Edits to an antibody Fv against a DUF7344 domain-containing protein from Halobacteriales

Target sequence: MAEGGRGNESPREESLSTDEILEILSNYQRRGVIKHLRDAPGQVHSIDEIINYIKELEQKRYGESPGEDHLLSVLVHVHGPKLEDGGLVDYDIPNREIHYYPNAKVERLLTKIEATVEEFEEE

Starting Fv sequences: VH: QVQLQESGPGLVKPSQTLSLTCTVSGYFKISRGAWNWIRQHPGKGLEWIGYIRPYDRTNYNPSLKSRVTISRDTSKNQFSLKLSSVTAADTAVYYCARRGLISMYWGQGTLVTVSS VL: DVVMTQSPLSLPVTLGQPASISCRSSQSLAYSKSLYLLEWFQQRPGQSPRLLIYGGSYRASGVPDRFSGSGSGTDFTLKISRVEAEDVGVYYCYQYGKRSRTFGQGTKLEIK

Structure prediction before any mutation:
């Protein structure tokens, strides 16, 4: 099994275990955030765009959404640190920016999860 | 785990350039995140010097800006501080630090003395 | 530039008693209604600083619940409900909500 041509580079990205990747992808909102970052053009995105996207996910899933301040709190305290620790994002808070660093294994597994979850309708 | 280690000369003569390197080991890459230099003068408090972010975006303390350059070498996973035209007032413990969203990882610090 | 002013600069405290440190910024540090780009760091003797409080009021990982941060806008407070011997050190407020980054002067906490 060849290890050449490492995904996006960096020893951290190659050192992510399957369990670490599954933990990153274990949450509905985190999967949605990664999906949005993968599908949107460019590497730099607005934190406000991400909050609005999570709001849309909540509305689709539950028919309503927590307020934006609550969603920001969850991003900062729960999702953001997990995505940052996985090497997927970096935050520039004063400029309201999130920087996305694609991981090939994460994106590949996300695609398979999305296909399977759609067959199950909802999580 | 992340480790940051400052290295460089402990003694620098007045008017010379102070040059320090921070070596980052563990799982973070300096191509991502905000990488800071912070110093602490003897018997005084902390002073932020500046940082470097992806795409070589730098931001420096206005009081030091004309004398400071922060740069990185992604192949060695290192970033560096150069402070020109030093005087005795630049004697301090110099820290490198990585800024996360809700965390900050500091090196152990290295004393640099500016003296003839 | 944002000026960060701490008081007191020296704080002798009896073990087991509360301690309170003020920090005032020359500009608002609000990011949202409940998130301020104001932090507190602790530096024990001979050690590097460590993050205690982020976002104005949130404890960093591993920080005991006797530490709390509060405040809004330009006025912020760090409280220690019951001072322990290990709390000796210098405490800094820090803002990172503006282009420049600035620390307060530091407050040296000592046991009487």
């Amino acid at each position: 099994m060849a290890e050449g041509g490492r995904g996006n580079e960096s020893p951290r990205e190659e050192s992510l275990s399957t369990d670490e990747i599954l933990e990153i992808l274990s949450n509905y909102q985190r999967r949605g955030v990664i999906k949005h970052l993968r599908d949107a053009p460019g590497q730099v995105h607005s934190i406000d765009e991400i909050i609005n996207y999570i709001k849309e996910l909540e509305q689709k899933r539950y028919g309503e959404s927590p307020g934006e301040d609550h969603l920001l709190s969850v991003l900062v305290h729960v999702h953001g640190p997990k995505l940052e620790d996985g090497g997927l994002v970096d935050y520039d808070i004063p400029n309201r920016e999130i920087h996305y660093y694609p991981n090939a294994k994460v994106e590949r597994l996300l695609t398979k999860i999305e296909a399977t979850v759609e067959e199950f309708e909802e999580e | 785990q992340v480790q940051l280690q400052e290295s460089g000369p402990g003694l620098v003569k007045p008017s010379q350039t102070l040059s320090l390197t921070c070596t980052v080991s563990g799982y973070f890459k300096i191509s991502r995140g905000a990488w800071n230099w912070i110093r602490q003068h003897p018997g005084k408090g902390l002073e932020w010097i500046g940082y470097i972010r992806p795409y070589d975006r730098t931001n420096y303390n206005p009081s030091l800006k004309s004398r400071v350059t922060i740069s990185r070498d992604t192949s060695k996973n290192q970033f560096s501080l150069k402070l020109s035209s030093v005087t005795a007032a630049d004697t301090a413990v110099y820290y490198c630090a990585r800024r996360g969203l809700i965390s900050m990882y500091w090196g152990q610090g290295t004393l640099v003395t500016v003296s003839s | 530039d944002v000026v960060m002013t701490q008081s007191p600069l020296s704080l002798p405290v009896t073990l087991g008693q509360p301690a309170s440190i003020s920090c005032r910024s020359s500009q608002s540090l609000a990011y949202s209604k409940s998130l301020y780009l104001l932090e507190w760091f602790q530096q024990r003797p001979g050690q590097s600083p460590r993050l205690l409080i982020y976002g104005g009021s949130y404890r960093a990982s591993g920080v005991p619940d006797r530490f709390s941060g509060s405040g809004s806008g330009t006025d912020f407070t760090l409280k220690i409900s019951r001072v322990e011997a290990e709390d000796v050190g210098v405490y800094y407020c820090y803002q990172y909500g503006k282009r420049s980054r600035t620390f307060g002067q530091g407050t040296k906490l000592e046991i009487k």

The site spanned a helical face of the target (Asp69 to Glu84) and neighbouring strands (Asp90 to Glu97). Initially, the heavy chain met Glu84, Asp90, Asp92 and a largely nonpolar patch around Val76, while the light chain met Asp69, His77 and Ile93. Numbering is sequential along each chain. All structures and binding effects described here were computed, and none were measured.

Design 1. Heavy-chain isoleucine 102 to valine was tried, and predicted binding held about steady. Both side chains rested against target Pro81, suggesting that the extra carbon was dispensable. The starting Fv remained the current lead.

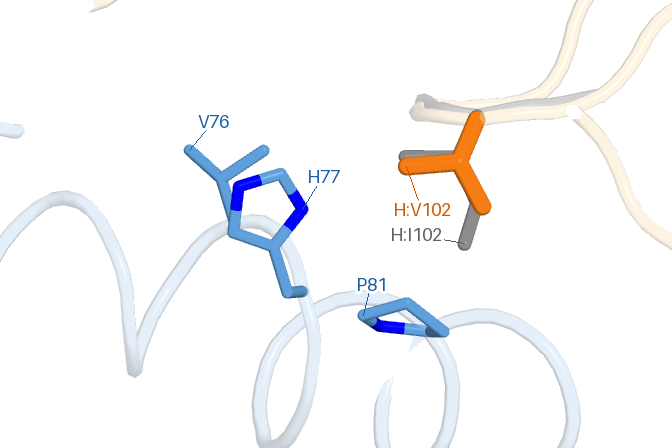
Heavy-chain isoleucine 102 to valine near target Val76, His77 and Pro81, with the old side chain gray, the new one orange and target residues blue. The close-ups each come from a single predicted structure, whose polar contacts are dashed; a bond that most other predictions lack is treated as absent in the text.

Design 2. With heavy-chain phenylalanine 28 to tryptophan and lysine 29 to serine, plus light-chain lysine 33 to proline and tyrosine 58 to tryptophan, predicted binding rose. The Trp28 backbone hydrogen-bonded to target Arg12, which Ser29 also grazed. Pro33 replaced a backbone hydrogen bond to target Asp69 with packing, and Trp58 added a hydrogen bond to target His77. No edit could be credited alone, and all were carried forward.

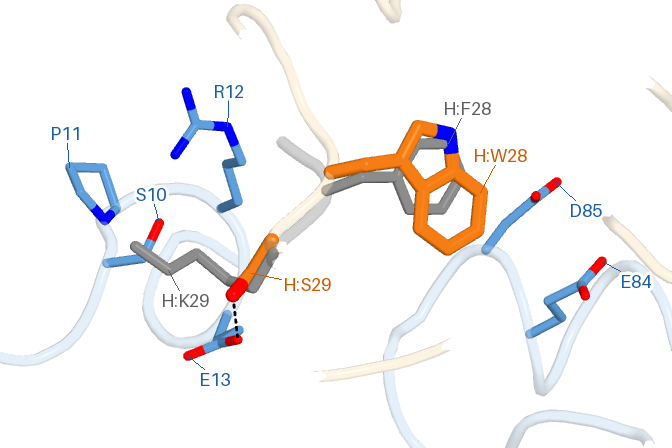
Heavy-chain lysine 29 to serine and phenylalanine 28 to tryptophan, with target Arg12, Glu13 and Asp85.

Design 3. The edits were heavy-chain arginine 98 to serine and glycine 100 to tyrosine, with light-chain proline 33 to aspartate and tyrosine 54 to asparagine; the modelled outcome was a steep decline. The complex could not be placed reliably, so the new contacts were unknown. Losing the Tyr54 ring from target His77, or putting an acid near target Asp69, may have contributed.

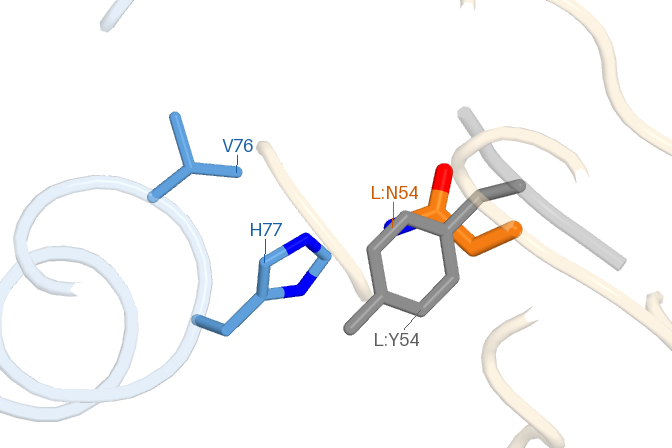
Light-chain tyrosine 54 to asparagine, with target Val76 and His77.

Design 4. The variant with heavy-chain isoleucine 102 to threonine and light-chain tyrosine 36 to asparagine, tryptophan 58 to tyrosine and glycine 97 to alanine was predicted to bind far more weakly than the current lead. The Fv shifted: Thr102 lay against target His77 instead of Pro81, and heavy-chain Arg32 traded its salt bridge to target Glu13 for one to Glu20. Position 58 lost its hydrogen bond, while positions 36 and 97 had little contact either way.

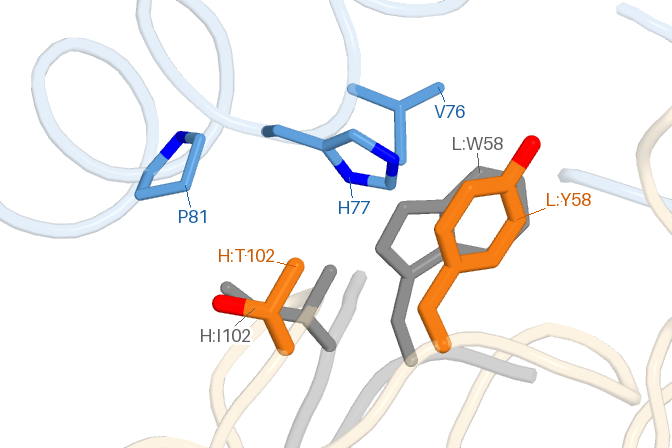
Heavy-chain isoleucine 102 to threonine and light-chain tryptophan 58 to tyrosine, with target His77 and Pro81.

Design 5. Light-chain serine 34 to glycine probably weakened binding, according to the prediction. The hydrogen bond to target Asp69 disappeared, as did that of neighbouring Ser32. The hydroxyl seemed to help hold this CDR-L1 loop against the carboxylate.

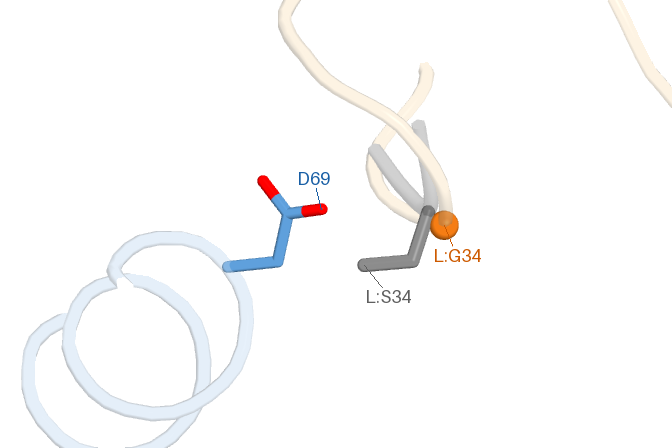
Light-chain serine 34 to glycine, with target Asp69.

Design 6. By the model's reckoning, light-chain tyrosine 31 to aspartate gave a much weaker binder. The ring had nestled against target Leu72, Ile93 and Arg96. Aspartate formed a salt bridge to Arg96 but lost that packing, and light-chain Ser32 and Ser34 released target Asp69. A charge pair was apparently a poor substitute for the aromatic ring.

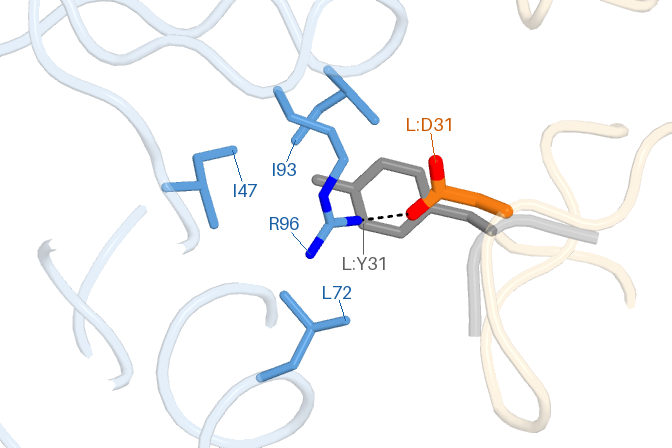
Light-chain tyrosine 31 to aspartate, with target Leu72, Ile93 and Arg96.

Design 7. Heavy-chain tryptophan 28 to leucine, arginine 53 to proline and leucine 101 to proline were tried with light-chain tyrosine 54 to asparagine, and predicted binding dropped sharply. Leu101 had filled the patch formed by target Val76, Gly80, Pro81, Tyr91 and Ile93, whereas proline reached only Glu84 and Tyr91. Hydrogen bonds from positions 28, 53 and 54 to target Arg12, Tyr91 and His77, respectively, were also lost.

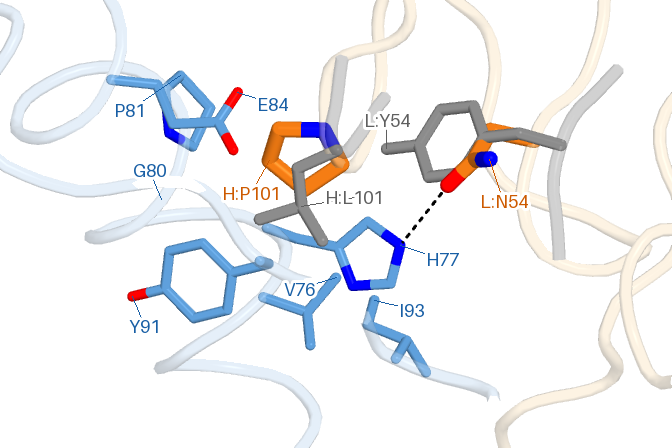
Heavy-chain leucine 101 to proline and light-chain tyrosine 54 to asparagine, with target Val76, His77, Glu84 and Tyr91.

Design 8. For heavy-chain arginine 57 to isoleucine and glycine 100 to serine, with light-chain proline 33 to valine and glycine 97 to leucine, the predicted direction was downward. Val33 only brushed target Asp69, where proline had packed, and Ile57 lost a faint contact with target His99. Positions 100 and 97 stayed marginal. These small differences did not clearly explain the decline.

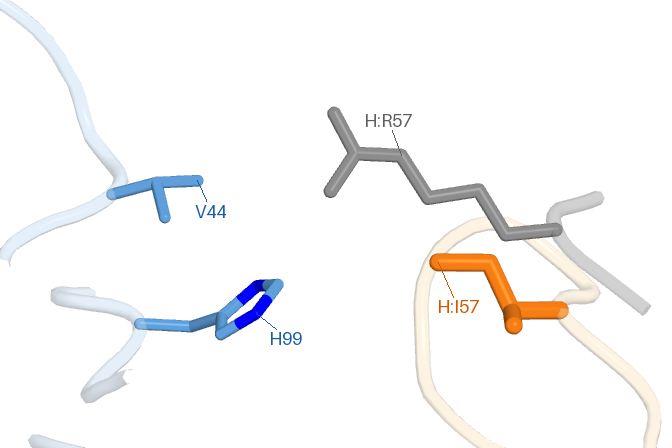
Heavy-chain arginine 57 to isoleucine, with target Val44 and His99.

Design 9. The edits were heavy-chain tyrosine 55 to tryptophan and glycine 100 to arginine, with light-chain tryptophan 58 to tyrosine and arginine 99 to serine; the modelled outcome was an improvement. Where glycine had scarcely reached the target, Arg100 in CDR-H3 formed salt bridges to Glu13, Glu84 and Asp85. The backbones of heavy-chain Tyr27 and Ser29 also engaged target Glu13. Trp55 and Tyr58 kept packing against target Gln43 and His77, respectively, but lost their hydrogen bonds, and Ser99 made no lasting contact. Charge pairing was a plausible, though not isolated, cause. This design became the current lead.

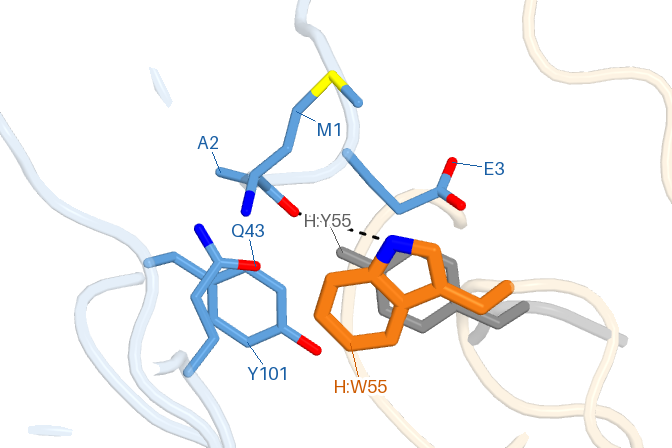
Heavy-chain tyrosine 55 to tryptophan, with target Gln43 and Tyr101.

Design 10. The heavy-chain leucine 101 to glycine variant was predicted to be far weaker than the current lead. Its nonpolar packing and backbone hydrogen bond to target Glu84 vanished, the Fv moved, and heavy-chain Tyr27 lost contacts with target Arg12 and Glu13. Leucine therefore appeared to anchor the whole arrangement.

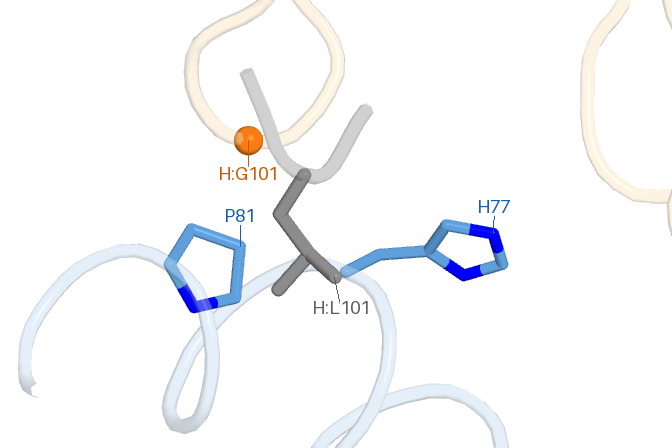
Heavy-chain leucine 101 to glycine, with target His77 and Pro81 and the old binder overlaid on the new pose.

Design 11. Heavy-chain serine 31 to glycine, arginine 100 to leucine and leucine 101 to isoleucine, with light-chain tyrosine 31 to phenylalanine, probably made a worse binder in the model. Ile101 and Phe31 preserved their predecessors' contacts. Leu100 still lay against target Glu84 but could form no salt bridges, and heavy-chain contacts around target Glu13 and Glu14 thinned. These losses seemed the likelier cause.

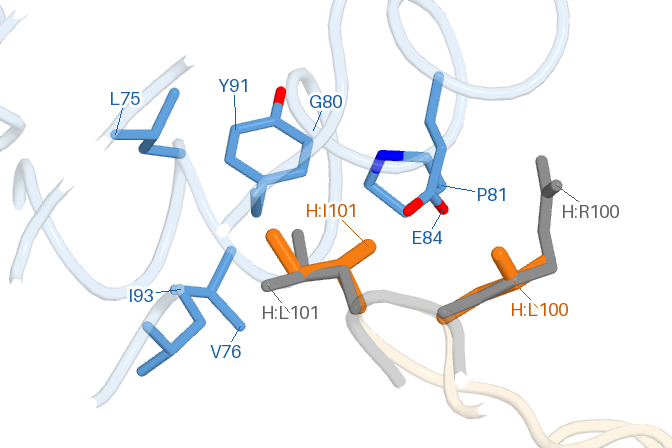
Heavy-chain leucine 101 to isoleucine and arginine 100 to leucine, with target Val76, Pro81, Glu84 and Tyr91.

Design 12. By the model's reckoning, heavy-chain serine 103 to glycine gave a stronger binder. Neither residue contacted the target consistently, and some interactions were lost, including the heavy-chain Arg100 salt bridge to target Glu13. The contacts thus did not explain the gain, although glycine may have eased the loop's conformation. The edit was kept.

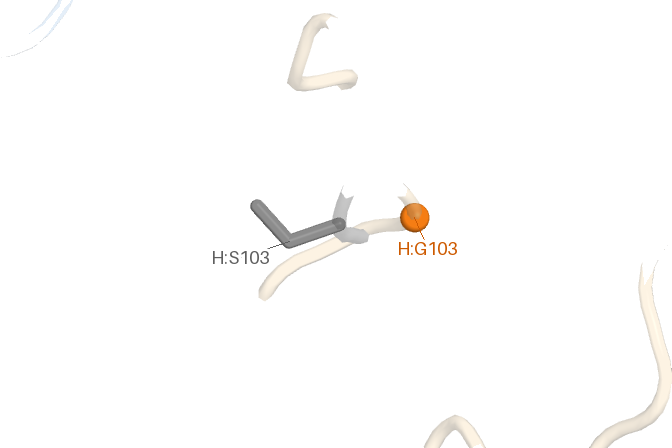
Heavy-chain serine 103 to glycine, with no target residue close enough to be drawn.

Design 13. Heavy-chain glycine 33 to tryptophan and arginine 100 to methionine were tried with light-chain leucine 35 to valine and tyrosine 58 to arginine, and predicted binding fell steeply. Trp33 added packing around target Asp90, Val35 moved from target Val76 to Leu72 and Ser73, and Arg58 hydrogen-bonded to target Ser73 and His77. However, the salt bridges at position 100 were lost, as was the light-chain Tyr54 hydrogen bond to His77. The added contacts apparently did not compensate.

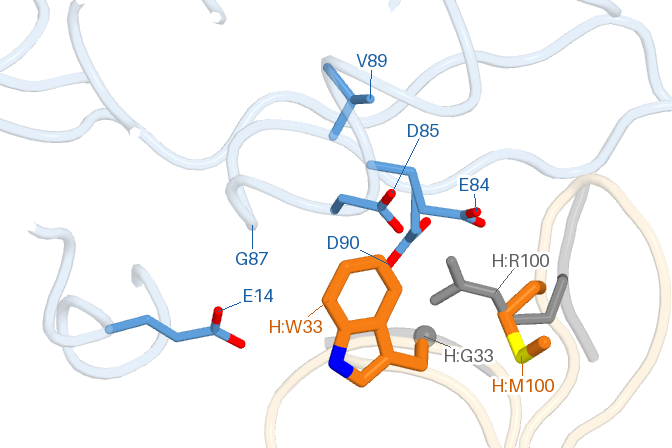
Heavy-chain glycine 33 to tryptophan and arginine 100 to methionine, with target Glu84, Asp85, Gly87 and Asp90.

Design 14. For heavy-chain serine 29 to lysine, tryptophan 55 to tyrosine, arginine 99 to aspartate and arginine 100 to glycine, the predicted direction was sharply downward. The Fv shifted, and positions 27 and 29 lost their backbone hydrogen bonds to target Glu13, although Tyr55 regained a hydrogen bond to target Gln43. Removing positive charge and adding an acid beside target Glu84 probably suited this acidic surface poorly.

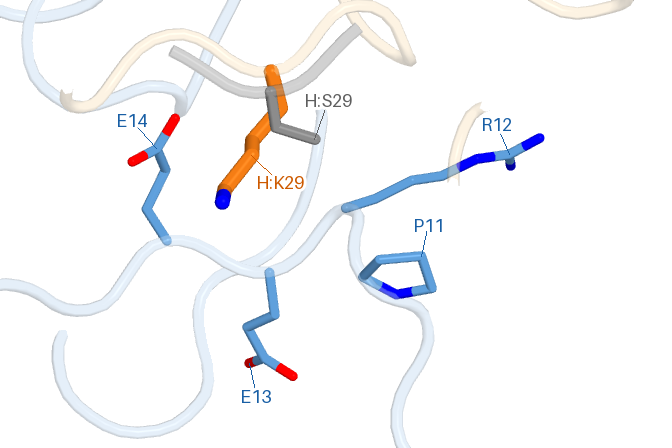
Heavy-chain serine 29 to lysine, with target Pro11, Arg12, Glu13 and Glu14.

Design 15. The edits were heavy-chain arginine 100 to lysine and light-chain serine 34 to threonine, tyrosine 96 to isoleucine and glycine 97 to lysine; modelled binding was essentially unchanged. Lys100 kept the salt bridge to target Asp85, though not to Glu84, and Thr34 kept the hydrogen bond to target Asp69. Positions 96 and 97 remained peripheral. Preserving the charge and the hydroxyl seemed sufficient, and the current lead stood.

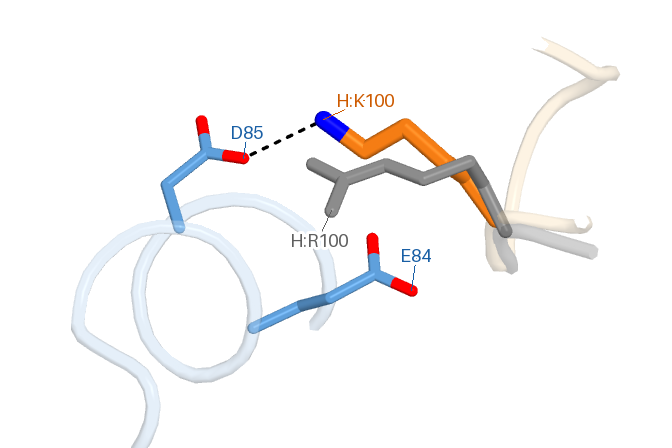
Heavy-chain arginine 100 to lysine, with target Glu84 and Asp85.

Design 16. The light-chain tyrosine 58 to arginine variant was predicted to bind about as well as the current lead. Arginine kept the packing against target His77 and added a hydrogen bond, while heavy-chain Arg53 lost its salt bridge to target Asp92. The edit was not retained.

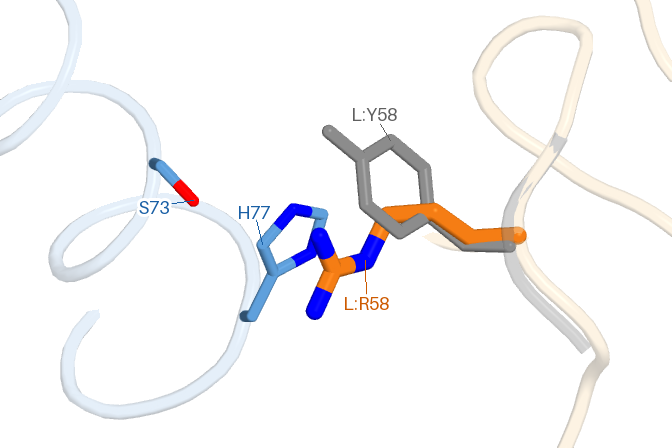
Light-chain tyrosine 58 to arginine, with target Ser73 and His77.

Design 12 was the best overall, with a confidently modelled interface and predicted binding far above that of the starting Fv. It combined the edits of designs 2, 9 and 12, with light-chain position 58 back at tyrosine.

Final Fv sequences: VH: QVQLQESGPGLVKPSQTLSLTCTVSGYWSISRGAWNWIRQHPGKGLEWIGYIRPWDRTNYNPSLKSRVTISRDTSKNQFSLKLSSVTAADTAVYYCARRRLIGMYWGQGTLVTVSS VL: DVVMTQSPLSLPVTLGQPASISCRSSQSLAYSPSLYLLEWFQQRPGQSPRLLIYGGSYRASGVPDRFSGSGSGTDFTLKISRVEAEDVGVYYCYQYGKSSRTFGQGTKLEIK

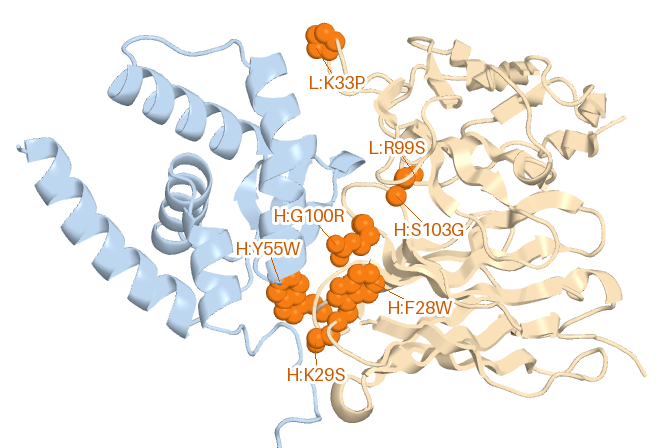
The final complex, with the target pale blue, the binder pale orange and side chains differing from the start as orange spheres.

The predictions favored a large aliphatic side chain at heavy-chain 101 for the target's Val76, Pro81 and Tyr91 patch, an aromatic ring at light-chain 31 against target Leu72 and Ile93, and a hydroxyl at light-chain 34 for target Asp69. Single edits supported each of these, as well as glycine at heavy-chain 103. Evidence from combined edits also favored arginine or lysine at heavy-chain 100 for target Glu84 and Asp85, along with keeping heavy-chain Arg53 at target Asp90 and Asp92, heavy-chain Tyr27 and Ser29 along target Glu13, and light-chain Tyr54 at target His77. Heavy-chain 102 tolerated valine, and light-chain 58 tolerated arginine. The predictions argued against shrinking the nonpolar anchors, trading their packing for a salt bridge, or removing positive charge from CDR-H3 beside this acidic site.